User: Which surface does this 64-residue minibinder cover on its target, a pyridoxamine 5'-phosphate oxidase family protein?

Target sequence: MDDPVASVRRALERNRYMVLGTTEPDGTARLSPVFFTHTDARTFYWVSSPDAQHSRNLTARPKVSLVIFDGDKPPVEDKDAVYISATAEQVPDEELEATCPTAFTDSERRGARAFTPHELTGDADLRLYRATAQTHEIHLRGKDPANKKNVDTRLRVDLP

Starting binder: MSEADVAEVEAAKEIIKGMSRPELDALAKELKARLKAIPDEGSAEYQKLEGMRESANTQLILKP

Folding the sequences together gives this model.
């Protein structure tokens, strides 16, 4: 069996987008791919319009789900996937000076650019969002020796 | 949206990919204002403009 913590780290390092799961006013799930960065798999950041439906959803109902997975690999290959429960919010304007350096430390390496606080407030169309992770899970195949359920399931991973 | 509407949006997206960041920022702000003036969010006009706004914002997020 592979190291579960390493599996989480590989999924996050290999992938530039995450699927953000938000809840519509009627309870329907909405899935939105967003370019993301993160700090130690604990805080996740992305930039979106506050008028986007997923932004409206999380503002009203801040409990969200995140999935990051190796979507470009053939089904037969070993793939990493991480499933995260989190609480999301727009980063308050007064926190942007402190938050932007952290949120964008790695942006150029990951194929995007760093934003300044001024680009994310005022009459700008975009804002900075963050999700604070509560749980991390990985996929555990039914045949894995650690799997007591004998069906595909998820394993809770406690990060150091 | 009609086939003509989809083609119009796709052509606009190619133009948007070539815009500078100041041009993209101005376009996104203009499209936001125009969208506020369209009450029917299901209309073809709303959907066309929203598709263009999303394209501009994608370029603003990802362009180095």
């Amino acid at each position: 069996m592979d190291d579960p913590v390493a599996s989480v780290r590989r999924a996050l390092e290999r992938n530039r987008y995450m699927v953000l799961g938000t809840t519509e006013p009627d309870g329907t799930a909405r899935l939105s791919p967003v370019f993301f960065t993160h700090t130690d798999a604990r805080t996740f950041y992305w930039v979106s319009s506050p008028d986007a439906q997923h932004s409206r959803n999380l503002t009203a109902r801040p409990k969200v789900s995140l999935v990051i997975f190796d979507g470009d690999k053939p089904p037969v290959e070993d793939k990493d996937a991480v499933y995260i429960s989190a609480t999301a919010e727009q980063v308050p304007d007064e926190e942007l000076e402190a938050t932007c350096p952290t949120a964008f430390t790695d942006s150029e390496r990951r194929g995007a650019r760093a934003f300044t606080p001024h680009e994310l407030t005022g009459d700008a169309d975009l804002r900075l969002y963050r999700a604070t992770a509560q749980t991390h899970e990985i996929h555990l195949r039914g045949k894995d020796p650690a799997n007591k359920k004998n069906v595909d399931t998820r394993l809770r991973v406690d990060l150091p | 949206m009609s086939e003509a509407d989809v083609a119009e949006v796709e052509a606009a997206k190619e133009i948007i990919k070539g815009m500078s960041r100041p041009e993209l920022d101005a376009l996104a702000k203009e499209l936001k204002a125009r969208l506020k003036a369209i009450p029917d969010e299901g209309s073809a006009e709303y959907q066309k403009l929203e598709g263009m706004r999303e394209s501009a914002n994608t370029q603003l997020i990802l362009k180095p």

Advisor: It covers the target's strand residues Phe35 and Val47 and nearby loops bearing Ser49, Asp51, Arg113, Asp123, Asp125 and Leu126. The binder meets this partly oily, partly charged surface with its second and third helices. All structures and binding changes here are computed, and none is measured. Each trial is compared with the parent sequence, meaning the best design so far.

User: The binder's Arg21, in the second helix, lies against the target's Arg113. How would binding shift with Arg21 to Leu?

Advisor: It would probably strengthen. Leucine still rests on Arg113, and the binder's Ile61 gains a backbone-to-backbone hydrogen bond with that residue. The likely benefit is keeping the packing without holding two positive charges together. The edit joins the parent sequence.

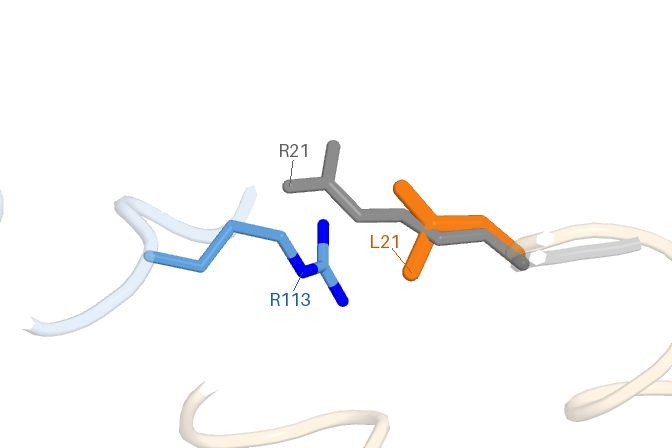
Arg21 to Leu beside the target's Arg113, with the old side chain gray, the new one orange and target residues blue. Only one of the repeated predictions is pictured each time, with dashes for its possible hydrogen bonds; the text counts only contacts that most of the models share.

User: The binder's loop residue Glu41 just grazes the target's Arg56. Could Glu41 to Asp cost it some grip?

Advisor: No, the predicted grip stays about as before. The shorter aspartate makes no lasting target contact, but there is apparently little to lose. Glu41 stays.

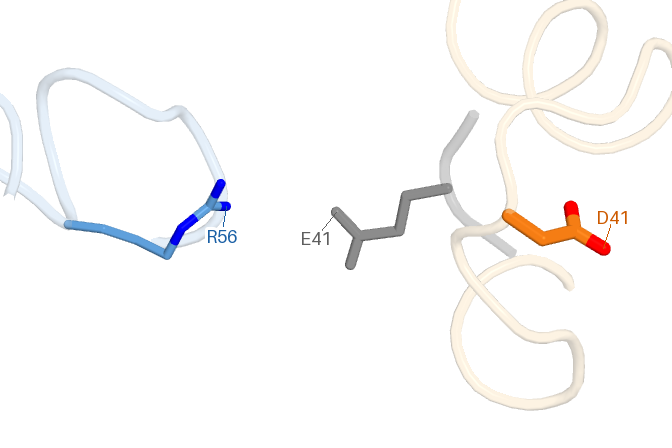
Glu41 to Asp, with the target's Arg56.

User: Ser55, in the binder's third helix, has no stable contact with the target. Does Ser55 to Ala raise, lower or preserve binding?

Advisor: It roughly preserves predicted binding. Alanine also stays clear of the target, and the edit is not kept.

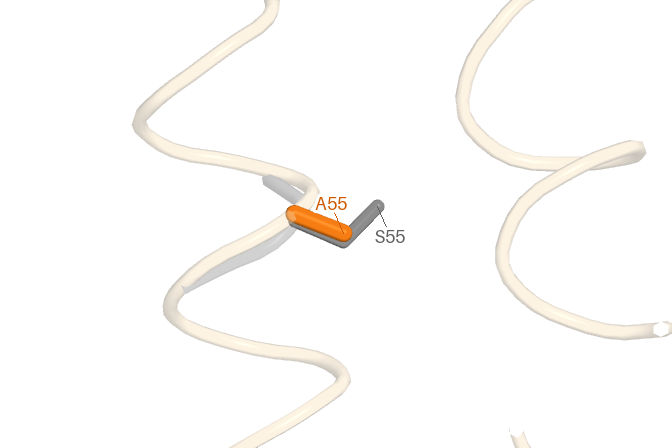
Ser55 to Ala, with no target residue near enough to draw.

User: In the same helix, Ile61 rests on the target's Val47 and bonds to Arg113 through the backbone. Is the interaction likely to be reinforced by Ile61 to Tyr?

Advisor: No, it is likely undermined, and badly. Tyrosine keeps the Arg113 bond, hydrogen-bonds to the backbone of the target's Phe35 and Val47, and presses on both, plus Ala112 and Phe115. The binder's Leu62 also reaches Ala112. These added contacts do not explain the loss, though a large ring with a polar tip may fit this oily site poorly. Ile61 stays.

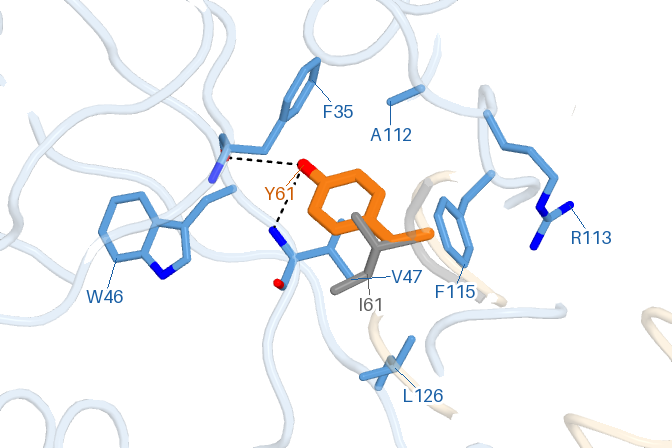
Ile61 to Tyr among target residues including Phe35, Val47, Ala112 and Phe115.

User: The binder's Leu62 ends the third helix against the target's Phe35, while its Leu35 in the second helix and Pro64 in the tail make no lasting contact. Gain, loss or no change from Leu35 to Gln, Leu62 to Phe and Pro64 to Arg together?

Advisor: A predicted gain. Phe62 covers the target's Ala112 as well as Phe35, and the binder's Ile61 now meets Phe115. Gln35 and Arg64 find no steady partner. Broader nonpolar packing is a plausible reason, but no edit can be credited alone. All three are carried forward.

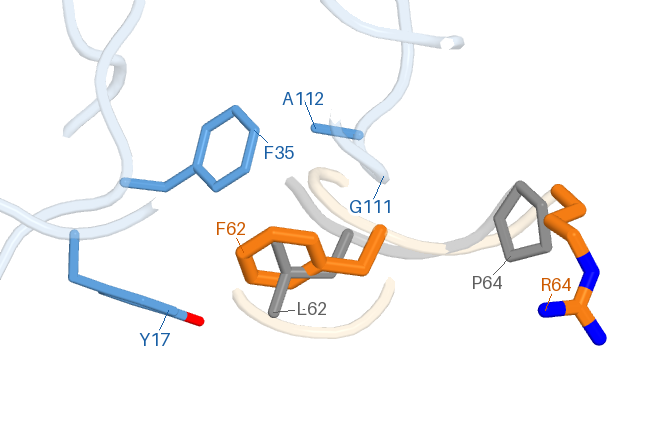
Leu62 to Phe and Pro64 to Arg, with the target's Tyr17, Phe35, Gly111 and Ala112.

User: Asn57, in the binder's third helix, hydrogen-bonds to the target's Asp125 and leans on Leu126. Does the Asn57 to Thr variant hold on as well as before?

Advisor: No, it is predicted to hold on less well. Threonine keeps the Leu126 contact but loses the hydrogen bond, probably because its hydroxyl sits too near the backbone to reach Asp125. The parent sequence keeps Asn57.

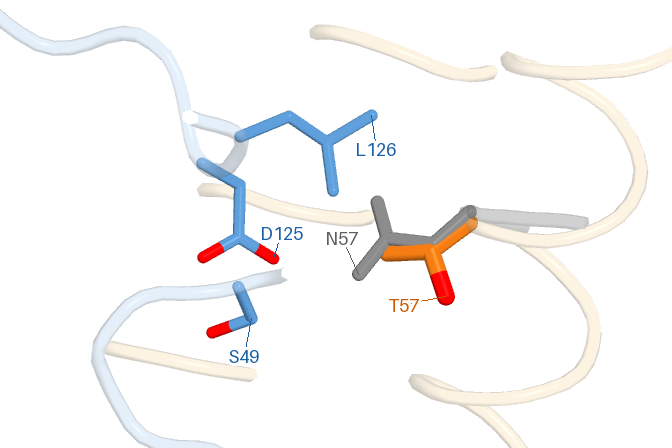
Asn57 to Thr near the target's Ser49, Asp125 and Leu126.

User: The binder's Leu21 rests on Arg113, its second-helix Lys32 brushes Asp51, Ala124 and Asp125, and its Phe62 covers Phe35 and Ala112. How would binding shift with Leu21 to Gln, Lys32 to Arg and Phe62 to Tyr?

Advisor: It would likely weaken sharply. Gln21 hydrogen-bonds to the target's Arg113 and Glu119, Arg32 bonds to the Asp123 backbone and pairs with Asp125, and the binder's Glu41 forms a salt bridge with Arg56. But Gln21 no longer packs on Arg113, Tyr62 leaves Phe35, and Ile61 leaves Phe115. Exposed polar bonds compete with water and may not repay the lost packing. The set is dropped.

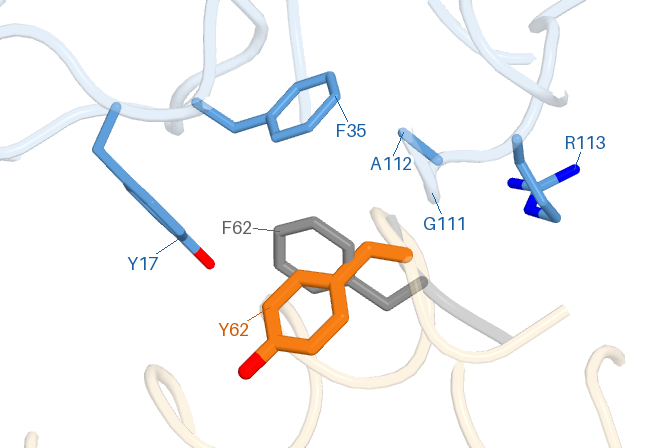
Phe62 to Tyr, with the target's Tyr17, Phe35, Gly111, Ala112 and Arg113.

User: In the binder's third helix, Arg53 hydrogen-bonds to Ser49 and forms salt bridges with Asp51 and Asp125. Leu60 lies on Leu126 with a backbone bond to Arg113, and Phe62 covers Phe35 and Ala112. Could Arg53 to Gln, Leu60 to Arg and Phe62 to Ala cost some grip?

Advisor: Yes, the predicted grip loosens greatly. Gln53 has no steady contact, and Ala62 only skims the target's Gly111, Ala112 and Arg113. The binder's Lys29 lets go of Asp123, and Asn57 loses its Asp125 bond. Arg60 keeps leucine's contacts and pairs with Asp125, while the binder's Lys32, Glu41 and Lys63 pick up contacts. These apparently cannot replace the charged network and aromatic packing, so nothing is kept.

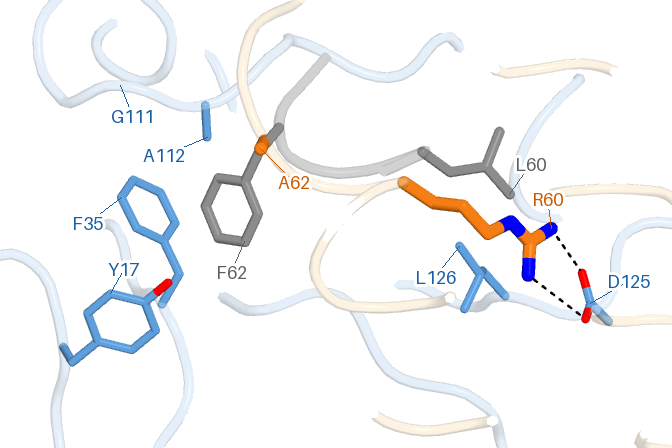
Leu60 to Arg and Phe62 to Ala, with target residues including Phe35, Ala112, Asp125 and Leu126.

User: The binder's Leu21 lies on Arg113, its tail residue Lys63 grazes that arginine, and its Asn57 bonds to Asp125 and touches Leu126. Do Leu21 to Tyr, Asn57 to Leu and Lys63 to Arg raise, lower or preserve binding?

Advisor: They lower predicted binding by a wide margin. Tyr21 packs and hydrogen-bonds with Arg113, and Arg63 adds a backbone bond to it. Leu57 sits against Asp125 and Leu126, but its side chain cannot hydrogen-bond. The binder's Arg53 loses its Ser49 bond, Lys29 switches from Asp123 to Asp125, Lys32 pairs with Asp51, and Asp25 comes near the like-charged Asp125. Disruption around the target's aspartates may be responsible, though no edit is isolated. The parent sequence stands.

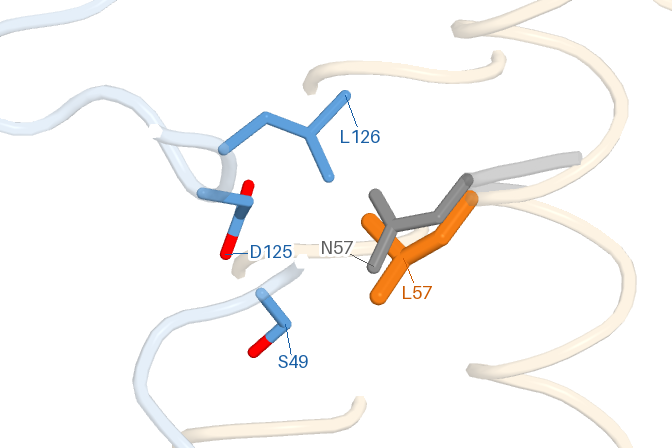
Asn57 to Leu near the target's Ser49, Asp125 and Leu126.

User: The binder's Lys29, in the second helix, pairs with Asp123. In the third, Tyr46 brushes Arg56, and Arg53 holds Ser49, Asp51 and Asp125. Is the interaction likely to be reinforced by Lys29 to Met, Tyr46 to Lys and Arg53 to Lys?

Advisor: No, it is likely severely undermined. No reliable bound arrangement emerges, so new contacts are unknown. Chemically, methionine cannot form a salt bridge, and lysine lacks arginine's broad head for bonding to several partners. Either might matter, and all three edits are discarded.

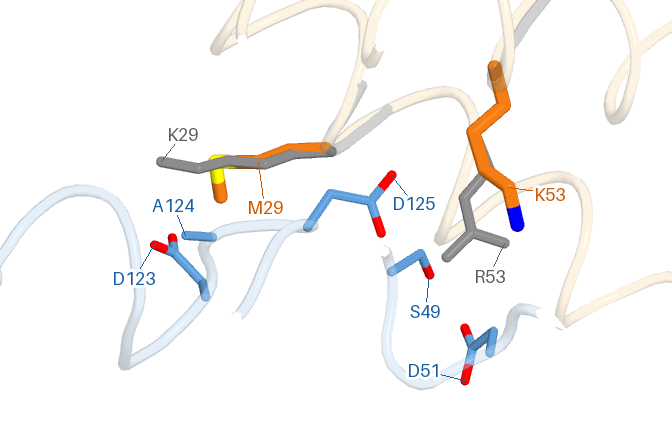
Arg53 to Lys and Lys29 to Met, overlaid on the parent sequence's pose near the target's Ser49, Asp51, Asp123 and Asp125.

User: The binder's Asn57 still bonds to Asp125 and leans on Leu126. Gain, loss or no change from Asn57 to His?

Advisor: A predicted gain. Histidine keeps the hydrogen bond and packs against both Asp125 and Leu126, while the binder's Glu41 pairs with the target's Arg56. The ring probably suits this spot by offering a donor and a flat surface together, whereas threonine and leucine both miss the bond. His57 enters the parent sequence.

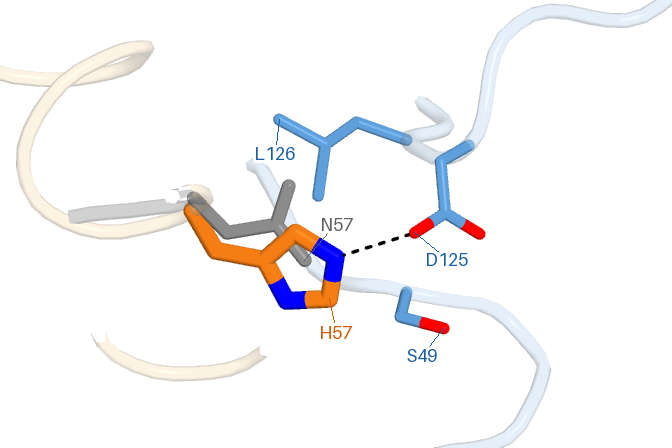
Asn57 to His near the target's Ser49, Asp125 and Leu126.

User: Gln59, in the binder's third helix, has no regular target partner. Does the Gln59 to Thr variant hold on as well as before?

Advisor: Yes, about as well in the prediction. Threonine finds no partner either, and Gln59 remains.

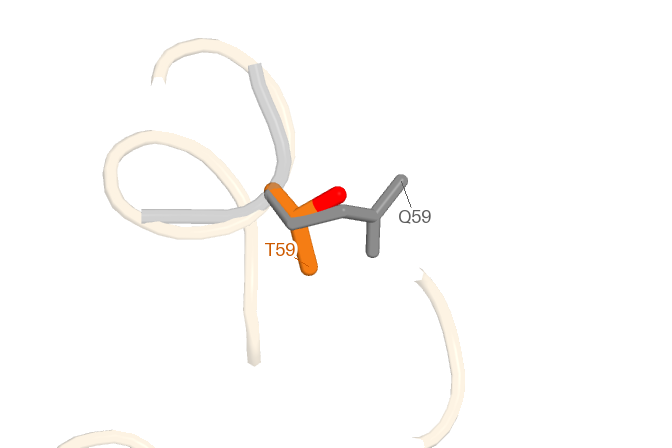
Gln59 to Thr, with no target residue close enough to show.

User: The binder's Ser55 still makes no steady contact. How would binding shift with Ser55 to Ala in the current parent sequence?

Advisor: It would probably not shift. Alanine again sits away from the target, which suggests the hydroxyl matters little. Ser55 stays.

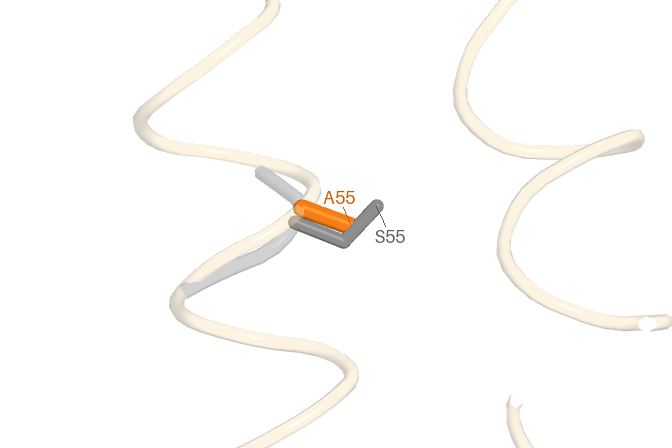
Ser55 to Ala, with no target residue in drawing range.

User: The binder's Lys32 grazes Asp51 and Asp125, its Phe62 covers Phe35 and Ala112, and its Arg64 brushes Gly111. Could Lys32 to Tyr, Phe62 to Tyr and Arg64 to His cost some grip?

Advisor: Yes, the predicted grip loosens drastically. The variant has no trustworthy pose, so contacts cannot explain the result. Losing a positive charge near the aspartates or adding a hydroxyl at the oily patch could contribute. None of the edits is kept.

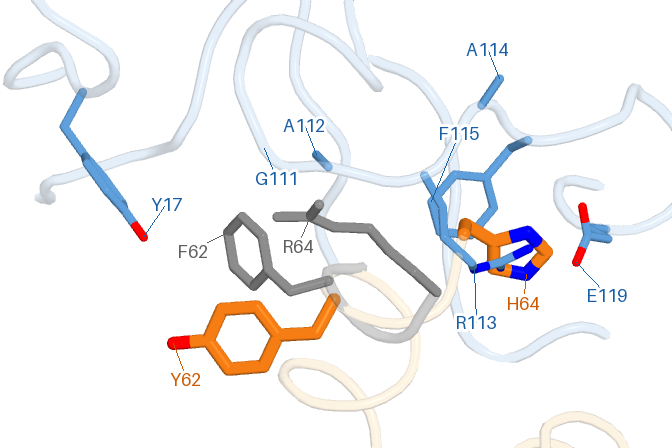
Phe62 to Tyr and Arg64 to His, overlaid on the parent sequence's pose near target residues including Tyr17, Gly111 and Ala112.

User: The binder's Leu60 lies on Leu126 and its Ile61 on Val47 and Phe115, both with backbone bonds to Arg113, which Lys63 grazes. Do Leu60 to Pro, Ile61 to Asp and Lys63 to Tyr raise, lower or preserve binding?

Advisor: They lower predicted binding steeply, leaving no dependable pose. Proline tends to break helices, and aspartate would bring a charge into a nonpolar site. Both are plausible causes that this trial cannot separate. The set is rejected.

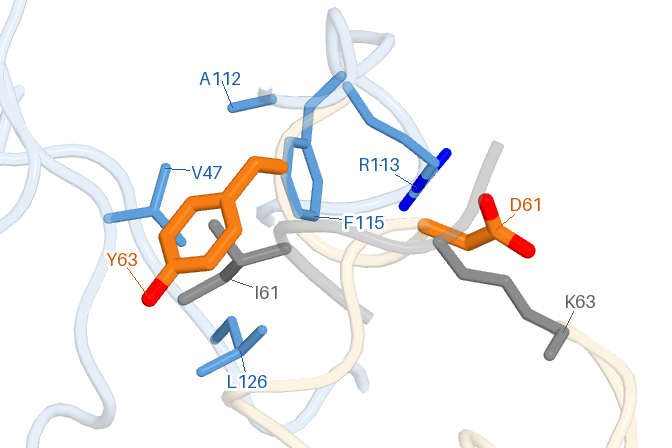
Lys63 to Tyr and Ile61 to Asp, overlaid on the parent sequence's pose near the target's Val47, Arg113, Phe115 and Leu126.

User: Ala37, in the binder's second helix, has no lasting target contact. Is the interaction likely to be reinforced by Ala37 to Glu?

Advisor: No, it is likely left much as is. The added charge finds no partner on the target, and Ala37 is retained.

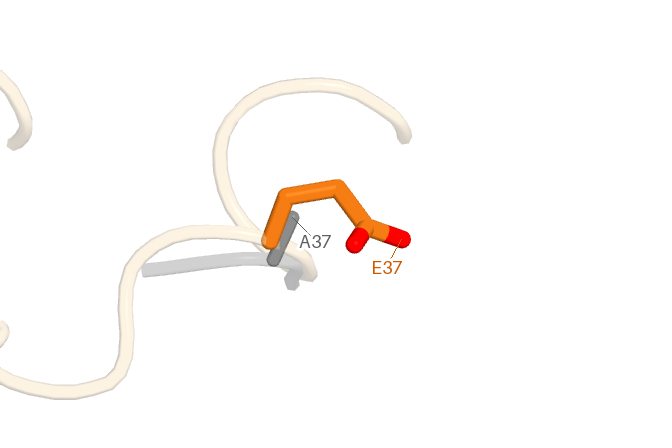
Ala37 to Glu, with no target residue near enough to draw.

User: The binder's Tyr46 brushes Arg56, its Ile61 rests on Val47 and Phe115 and bonds to Arg113, and its Phe62 covers Phe35 and Ala112. Gain, loss or no change from Tyr46 to Phe, Ile61 to Val and Phe62 to Tyr?

Advisor: A predicted loss. Phe46 makes no steady contact, and Val61 keeps isoleucine's partners. Tyr62 stays on Phe35 but trades Ala112 for packing and a hydrogen bond with the target's Tyr17. The binder's Lys63 gains contacts with Glu108, Gly111 and Ala112. The contacts give no clear explanation, though the smaller valine may fill its site less well. The parent sequence is unchanged.

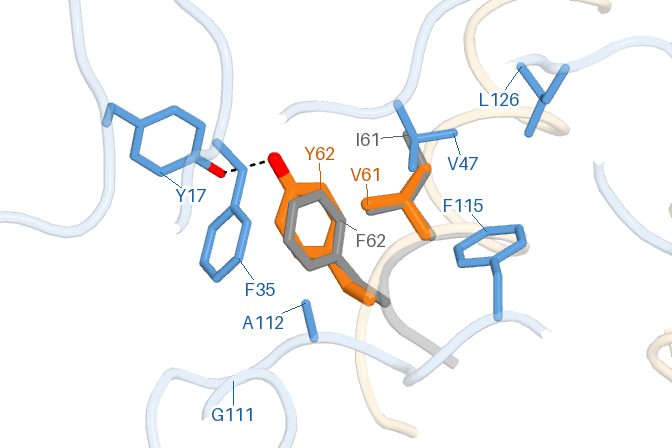
Ile61 to Val and Phe62 to Tyr, with target residues including Tyr17, Phe35, Val47 and Phe115.

User: Glu50, in the binder's third helix, has no stable target contact. Does the Glu50 to Gln variant hold on as well as before?

Advisor: Yes, it is expected to hold about as well. Glutamine makes no steady contact either. The salt bridge between the binder's Glu41 and the target's Arg56 disappears, which suggests that pair contributes little. Glu50 stays.

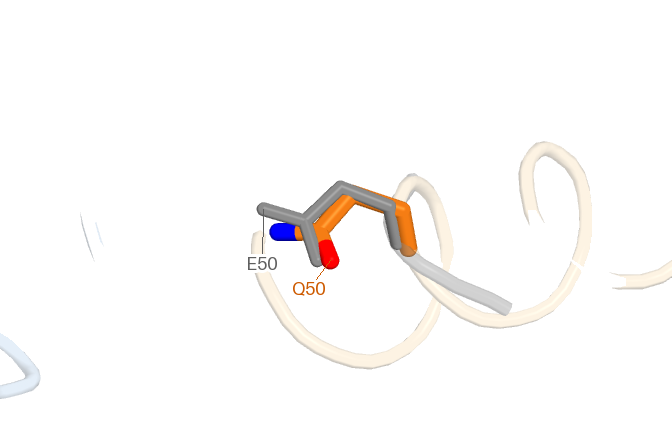
Glu50 to Gln, with no target residue close enough to show.

User: Which design comes out best overall?

Advisor: The one carrying Arg21 to Leu, Leu35 to Gln, Asn57 to His, Leu62 to Phe and Pro64 to Arg. It is predicted to bind far better than the start, with a confidently modelled interface.

Its sequence: MSEADVAEVEAAKEIIKGMSLPELDALAKELKARQKAIPDEGSAEYQKLEGMRESAHTQLIFKR

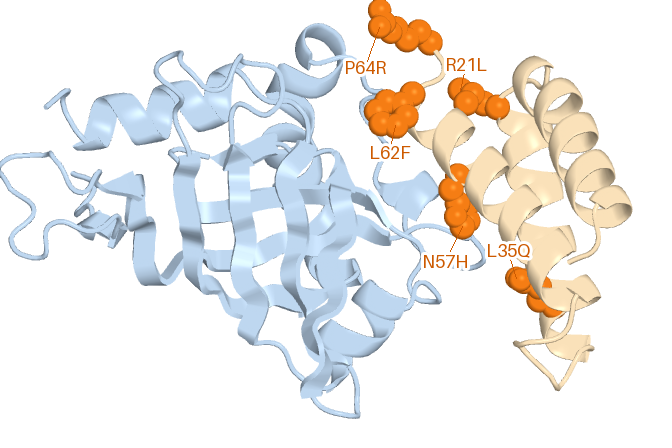
The whole final complex, with the target pale blue, the binder pale orange and side chains that differ from the start as orange spheres.

User: What does this target want from a binder?

Advisor: The predictions favor nonpolar packing beside a network of bonds to the target's aspartates. For packing, the binder uses Leu21 on Arg113, Leu60 on Leu126, Ile61 on Val47 and Phe115, and Phe62 on Phe35 and Ala112. The backbones of Leu60 and Ile61 also bond to Arg113.

On the acidic side, the binder's Arg53 spans Ser49, Asp51 and Asp125, its Lys29 pairs with Asp123, and its Ala28 rests on Asp125. Position 57 does best with a donor that reaches Asp125 and also packs, as histidine does. The case for Lys29, Arg53, Leu60 and Phe62 rests on contacts and combined edits, so it is less certain.

The predictions disfavor a positive charge at binder position 21, tyrosine at 61, and losing the hydrogen bond at 57. Every variant with tyrosine at 62, or with proline at 60 and aspartate at 61, also fares worse, though always alongside other edits. The substitutions tried at 37, 41, 50, 55 and 59 change little. Extra contacts alone are a poor guide, and the favored side chains are those that match the size and polarity of the surface they meet.